The target is the bacterial CRISPR-associated exonuclease Cas4.

Target sequence: MTDDPADNLLMISALQHYAFCPRQCALIHVEQTWAESGRTAEGRIMHEHVHDEGRESRNDIRIERGVPLRSLRLGLIGKADVVEFHRQVDGSWLPFPVEYKRGKPKADDCDKVQLCAQAICLEEMLDAAIPEGALFYGQTRRRLDVVFDEALRRKTEETARCAQELIASGRTPPPVYAKRCESCSLMAECLPKTIQKRRSVKGYLARVLGSEES

Starting minibinder: MREQLESYLEKLKSFGMSEEALEEFREEFEKTLEEFGNSDEDPDDIKFDMFMLYFYFINNGDPR

In silico complex, binder last:
Amino acid sequence: MTDDPADNLLMISALQHYAFCPRQCALIHVEQTWAESGRTAEGRIMHEHVHDEGRESRNDIRIERGVPLRSLRLGLIGKADVVEFHRQVDGSWLPFPVEYKRGKPKADDCDKVQLCAQAICLEEMLDAAIPEGALFYGQTRRRLDVVFDEALRRKTEETARCAQELIASGRTPPPVYAKRCESCSLMAECLPKTIQKRRSVKGYLARVLGSEES
Amino acid sequence: MREQLESYLEKLKSFGMSEEALEEFREEFEKTLEEFGNSDEDPDDIKFDMFMLYFYFINNGDPR
């Protein structure tokens, strides 16, 4: 039996899922649930490869796609969509991770946590400090610059710990409807509104049938 | 290039890589650089490609 940290690596995407909703994280990573309509996001299951044999470059920037990442310290593995390598004055190459999202900016920090986890992996892999990165939202065509400050780093590390504990527990938190559920890819599997509807129907029937007869 | 190789070897050693892993990286670095010897690529692009070899080796070269 091995206690090798490399044998217990968690997908970086699990951190984003946990920060968005612990139940979503559990449905994906404990129950292994994926909606059929989520096939456009399923490239990671179908071995969708970012086919980047071409190299994009400018004088002082090199761009790499589909960059494999890991952190033994945090127990993480995954891939970055894009990493820009910026040539520094001293000749070294500073990574600048860029994550592409199809939708629009979310109110919570879940996308920032994912991006910060990528930066932490890159820092560990290169023994370098990476102060910032960017999120690009395709629906709004909006670029959001992200500074990896102490608060975000602390939240990212806490999220990694919590996600690992949730997945290790094997439990799936109960559904709690909130506005963010409307953008959740697993809403049909989670059924948070259906549970609320059933409570409402039962309440109505109890009022109509029970109270009237007494 | 020799300075680049020695810098990477020193870094890999600081990560706790075995002597076998260091020799494996040296061999791969020299083989890859020799393949560029008949190339018309920009020297700066070659330097970056050798950096990327080092980067990927860190990720996959020592199964811990």

All structures and binding effects described here are computed predictions, not measurements.

The first variant changes the binder's phenylalanine 15 to tyrosine, phenylalanines 51 and 55 to arginine, and asparagine 59 to histidine. In the starting design, our baseline, Phe15 touches target Asp127, Asn59 hydrogen-bonds to target Arg70, and Phe51 and Phe55 cover a hydrophobic target patch including Phe85, Trp93, Met125 and Leu126. Predicted affinity comes out far behind. No reliable pose emerges, but burying two charges against that patch is probably costly.

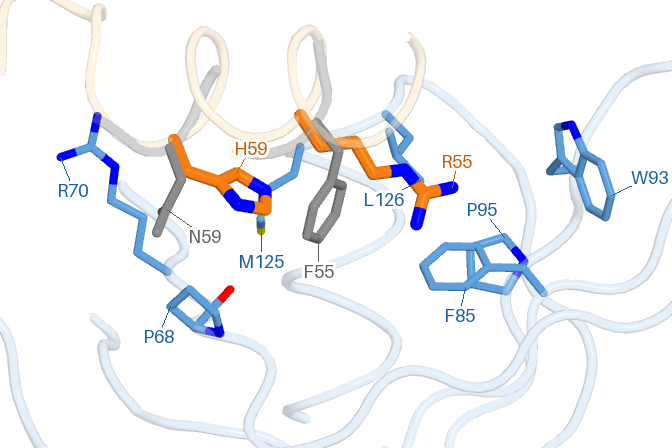
Phenylalanine 55 to arginine and asparagine 59 to histidine, overlaid near target Arg70 and Met125, with old side chains gray, new ones orange and target residues blue. Throughout, dashed lines are the polar contacts of just the one model drawn; only those that persist from model to model count as bonds in the text.

Next come lysine 11 to tyrosine, phenylalanine 55 to serine and aspartate 62 to glutamate. Lys11 and Asp62 only graze the target, whereas Phe55 rests on its Val67, Leu122, Met125 and Leu126. These replacements leave the modelled hold looser. The placement is uncertain, though serine likely leaves that greasy surface uncovered.

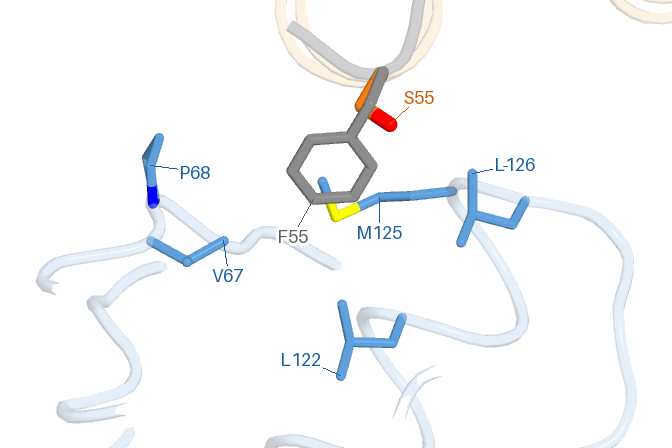
Phenylalanine 55 to serine, overlaid near target Val67 and Leu122.

Another variant combines lysine 11 to arginine, phenylalanine 15 to tryptophan, methionine 52 to lysine and asparagine 59 to methionine. Met52, on the binder's third helix, lies against target Glu64 and Phe85. This binder is predicted to engage less tightly than the baseline. Without a dependable pose, no single replacement can be blamed.

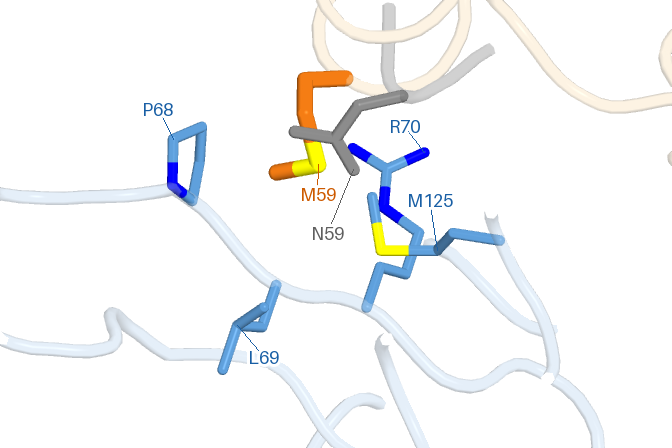
Asparagine 59 to methionine beside target Arg70 and Met125.

Now take phenylalanine 48 and methionine 52 to aspartate, with arginine 64 to methionine. Phe48 contacts target Arg62, Glu64, Phe85 and Trp93, while Arg64 touches target Leu72. Computed binding goes down. The geometry is unresolved, but the carboxylates would plausibly sacrifice packing and repel target Glu64.

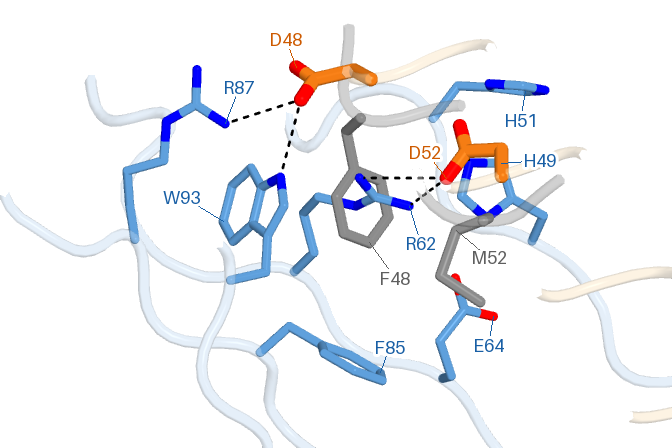
Phenylalanine 48 and methionine 52 to aspartate near target Glu64 and Phe85.

The next set is phenylalanine 15 to methionine, methionine 52 to serine, tyrosine 56 to phenylalanine and asparagine 59 to isoleucine. Tyr56 normally leans on target Pro68. Following these replacements, the modelled complex is less stable. It has no trustworthy pose, so lost packing between position 52 and target Phe85 is only a guess at the cause.

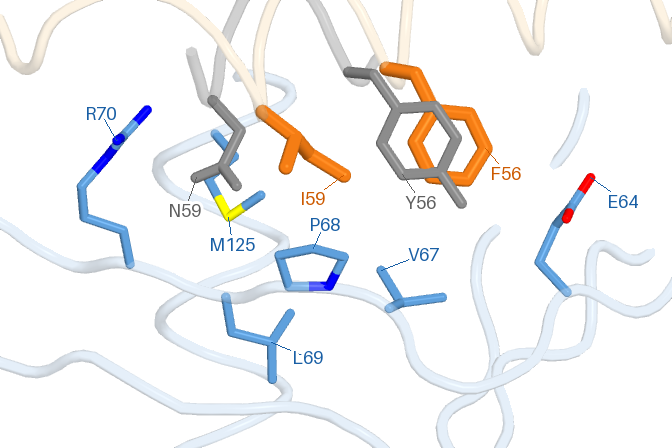
Asparagine 59 to isoleucine and tyrosine 56 to phenylalanine around target Pro68.

Aspartate 44 to serine is then tried with phenylalanine 48 to leucine and asparagine 59 to isoleucine. Asp44 only brushes target Arg62 and Arg87, unlike the well-packed Phe48. Predicted affinity falls far behind the baseline. No clear binding mode appears, though removing the ring beside target Phe85 and Trp93 may contribute.

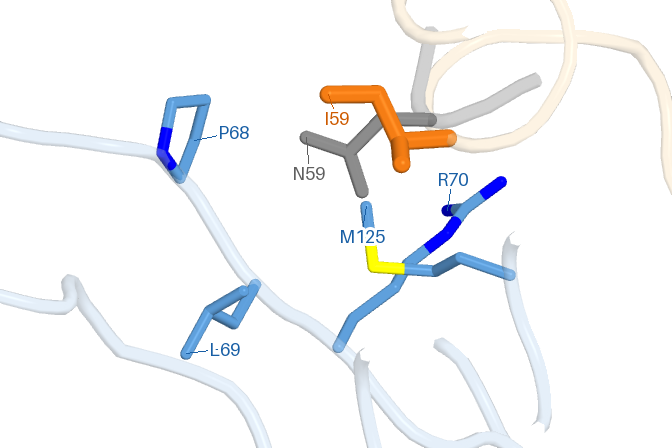
Asparagine 59 to isoleucine, overlaid near target Pro68 and Arg70.

The following variant makes glutamine 4 and aspartate 45 into glutamate, and takes phenylalanine 55 to methionine and isoleucine 58 to leucine. Gln4 has no lasting contact, Asp45 pairs with target Arg62, and the other two share target Met125. The expected hold is looser. These are chemically mild replacements, and there is no reliable pose to explain the loss.

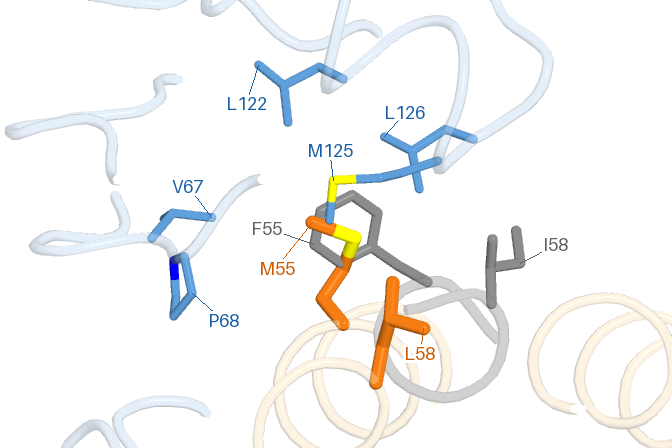
Phenylalanine 55 to methionine and isoleucine 58 to leucine near target Met125.

Consider phenylalanine 15 to tryptophan, aspartate 44 to serine and phenylalanine 51 to tyrosine, where Phe51 sits on target Phe85, Trp93 and Leu126. This binder is predicted to engage about as tightly as the baseline. In a shifted pose, Tyr51 keeps that packing and hydrogen-bonds to the target's Trp93 backbone, Ser44 bonds to target Arg87, and Trp15 settles around target Leu72. Lost packing of Phe48 on target Glu64 and Tyr56 on target Pro68 may offset the gains.

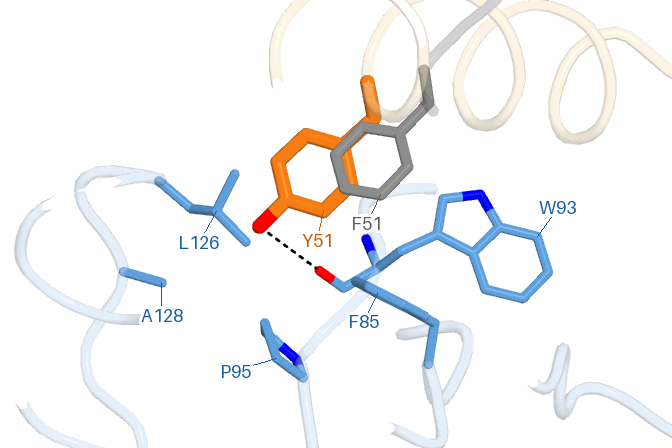
Phenylalanine 51 to tyrosine among target Phe85, Trp93 and Leu126.

Lysine 11 to histidine, phenylalanine 15 to tryptophan and phenylalanine 48 to valine together alter the first helix near target Asp127 and the third at target Trp93. Predicted binding drops. The binder docks differently, with Trp15 taking over Phe48's site and Val48 moving to target Pro68 and Met125. This suggests that the Phe85 and Trp93 surface prefers a large ring.

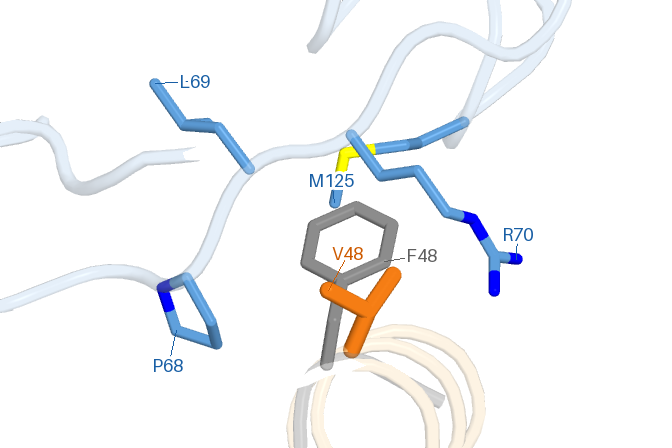
Phenylalanine 48 to valine near target Pro68 and Met125, with the old binder overlaid on the new pose.

Next are lysine 11 to proline, phenylalanine 51 to leucine and asparagine 59 to threonine. Lys11 is peripheral, Phe51 sits on the hydrophobic patch, and Asn59 meets target Arg70 and Met125. The modelled complex is far more stable, and this becomes the baseline. As the pose shifts, Thr59 nestles against target Pro68, Leu69, Arg70 and Met125, and Phe15 gains target Arg70, Leu72 and Glu124. Leu51 retains target Phe85 and Trp93, while Pro11 makes no steady contact. Better overall seating seems likely, but no replacement can be credited alone.

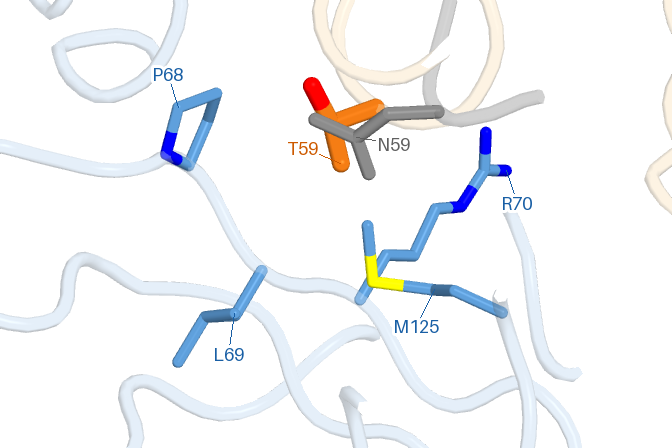
Asparagine 59 to threonine against target Pro68, Leu69, Arg70 and Met125.

On that background come phenylalanine 48 to tyrosine, leucine 51 to arginine, leucine 53 to alanine and isoleucine 58 to methionine. Phe48 and Leu51 share target Phe85 and Trp93, Leu53 skims target Met46, and Ile58 meets target Arg70 and Met125. Computed affinity comes out far behind. No pose is convincing, and arginine at the hydrophobic patch is again a suspect.

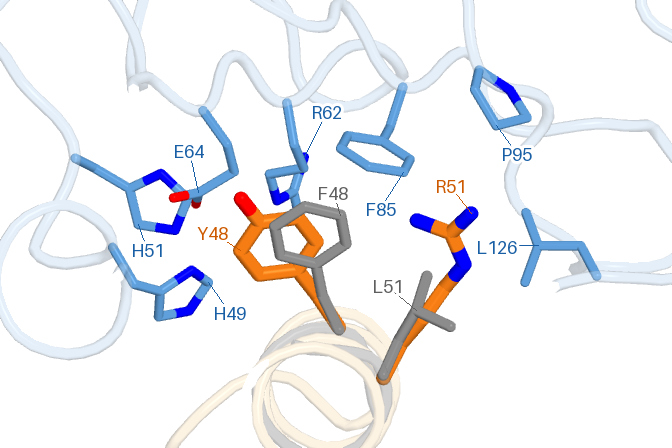
Phenylalanine 48 to tyrosine and leucine 51 to arginine, overlaid near target Phe85.

Another variant takes serine 14 to arginine, and both leucine 51 and phenylalanine 55 to methionine. Ser14 hardly reaches target Leu72, while the others cover the hydrophobic patch. This leaves the predicted hold tighter, and all three are kept. The pose adjusts, with Met51 spanning target Phe85, Trp93 and Leu126, and Met55 touching target Phe85, Met125 and Leu126. Binder Tyr54 also reaches Leu126, and Asp49 pairs with target Arg55. Arg14 stays marginal, so flexible nonpolar packing may be what helps.

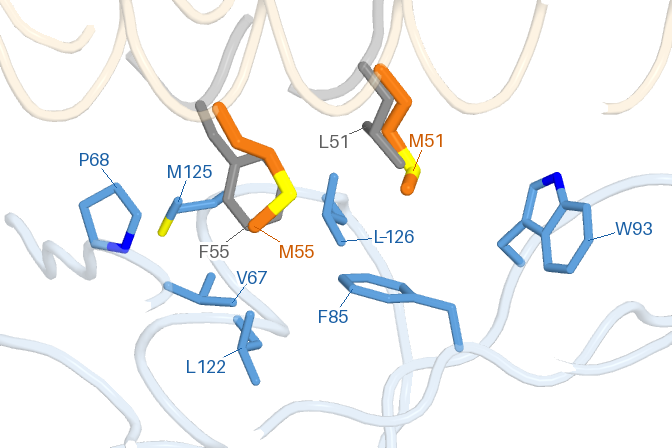
Leucine 51 and phenylalanine 55 to methionine against target Phe85 and Leu126.

Then come proline 11 to arginine, aspartate 45 to alanine, isoleucine 58 to leucine and proline 63 to arginine. Neither proline has a steady partner, Asp45 pairs with target Arg62, and Ile58 touches target Met125. This binder is expected to engage more tightly, and becomes the baseline. Arg11 and Arg14 now both form salt bridges with target Asp127, plausibly outweighing the bridges lost at position 45 and between Asp49 and target Arg55. Leu58 stays on Met125, and Arg63 remains free.

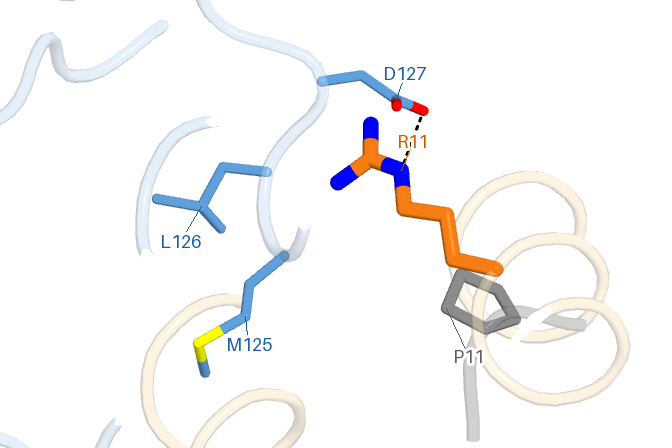
Proline 11 to arginine beside target Leu126 and Asp127.

The next variant has aspartate 44 to serine, alanine 45 to aspartate and threonine 59 to phenylalanine. By now Asp44 forms a salt bridge with target Arg87, Ala45 grazes target Arg62, and Thr59 rests on target Pro68 and Leu69. Predicted binding roughly stays put, so the baseline stands. Ser44 hydrogen-bonds to Arg87, while Asp45 gains Arg62 and Phe59 gains target Met125 just as binder Asp49 and Met55 lose them. It looks like an even trade.

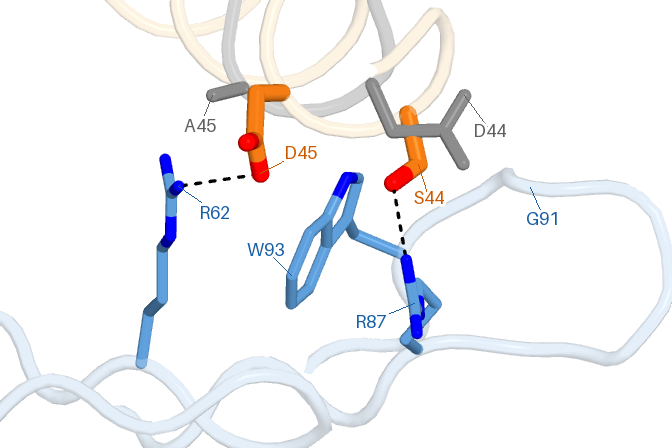
Aspartate 44 to serine and alanine 45 to aspartate near target Arg62 and Arg87.

Arginine 14 to asparagine, aspartate 44 to serine and alanine 45 to glutamate change the residues facing target Asp127, Arg87 and Arg62, respectively. The computed complex is less stable. Glu45 takes over Arg62 from binder Asp49, but Asn14 merely brushes target Leu72. Since similar replacements at 44 and 45 are tolerated in the previous variant, losing the Asp127 bridge is a likely cause.

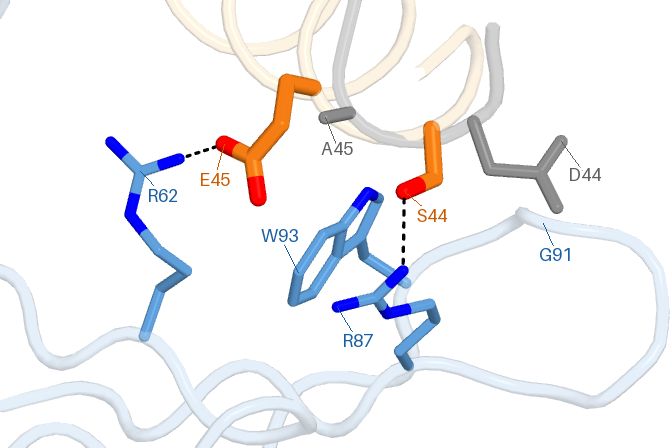
Aspartate 44 to serine and alanine 45 to glutamate near target Arg62 and Arg87, with the old binder overlaid.

Now take arginine 11 to valine, lysine 47 to histidine and arginine 64 to aspartate. Arg11 holds target Leu126 and Asp127, Lys47 skims target Asp90 and Gly91, and Arg64 has no steady contact. Predicted affinity comes out behind the baseline. None of the new residues engages, Arg14 also loses its bridge, and binder Arg63 approaches the like-charged target Arg70. Letting go of Asp127 probably matters most.

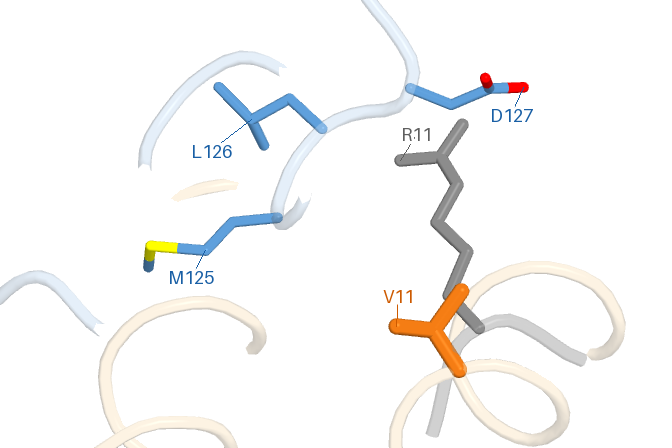
Arginine 11 to valine near target Leu126 and Asp127.

The best design overall is the variant that introduces Arg11, Ala45, Leu58 and Arg63 on top of Arg14, Met51, Met55 and Thr59. It is predicted to bind far better than the start.

Final sequence: MREQLESYLERLKRFGMSEEALEEFREEFEKTLEEFGNSDEDPDAIKFDMMMLYMYFLTNGDRR

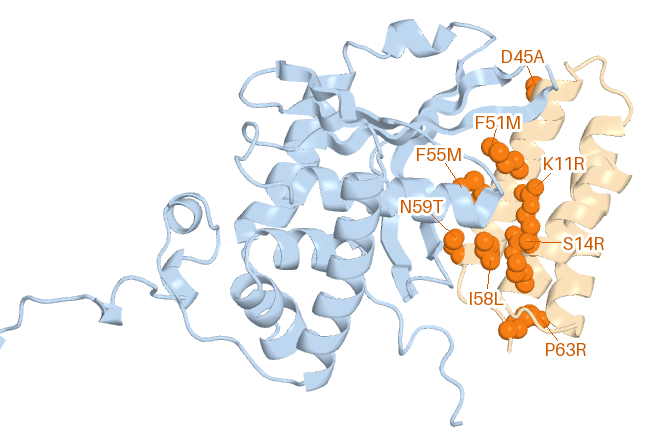
The final complex, with the target pale blue, the binder pale orange and side chains that differ from the start as orange spheres.

Against this target, the predictions favor a nonpolar face on the binder's third helix: phenylalanine at 48, methionines at 51, 52 and 55, and Tyr54 and Leu58, together covering target Phe85, Trp93, Met125 and Leu126. Threonine suits position 59 beside target Pro68, though phenylalanine appears tolerable, and Phe15 adds packing around target Leu72. They favor complementary charges at the rim, with arginines at 11 and 14 for target Asp127, and aspartates at 42 and 44 for target Arg87 and at 49 for target Arg62. They disfavor charged or small polar residues at 48, 51, 52 and 55, removing the ring at 48, and giving up the Asp127 bridges. Because every variant combines replacements, these preferences for individual positions remain inferences.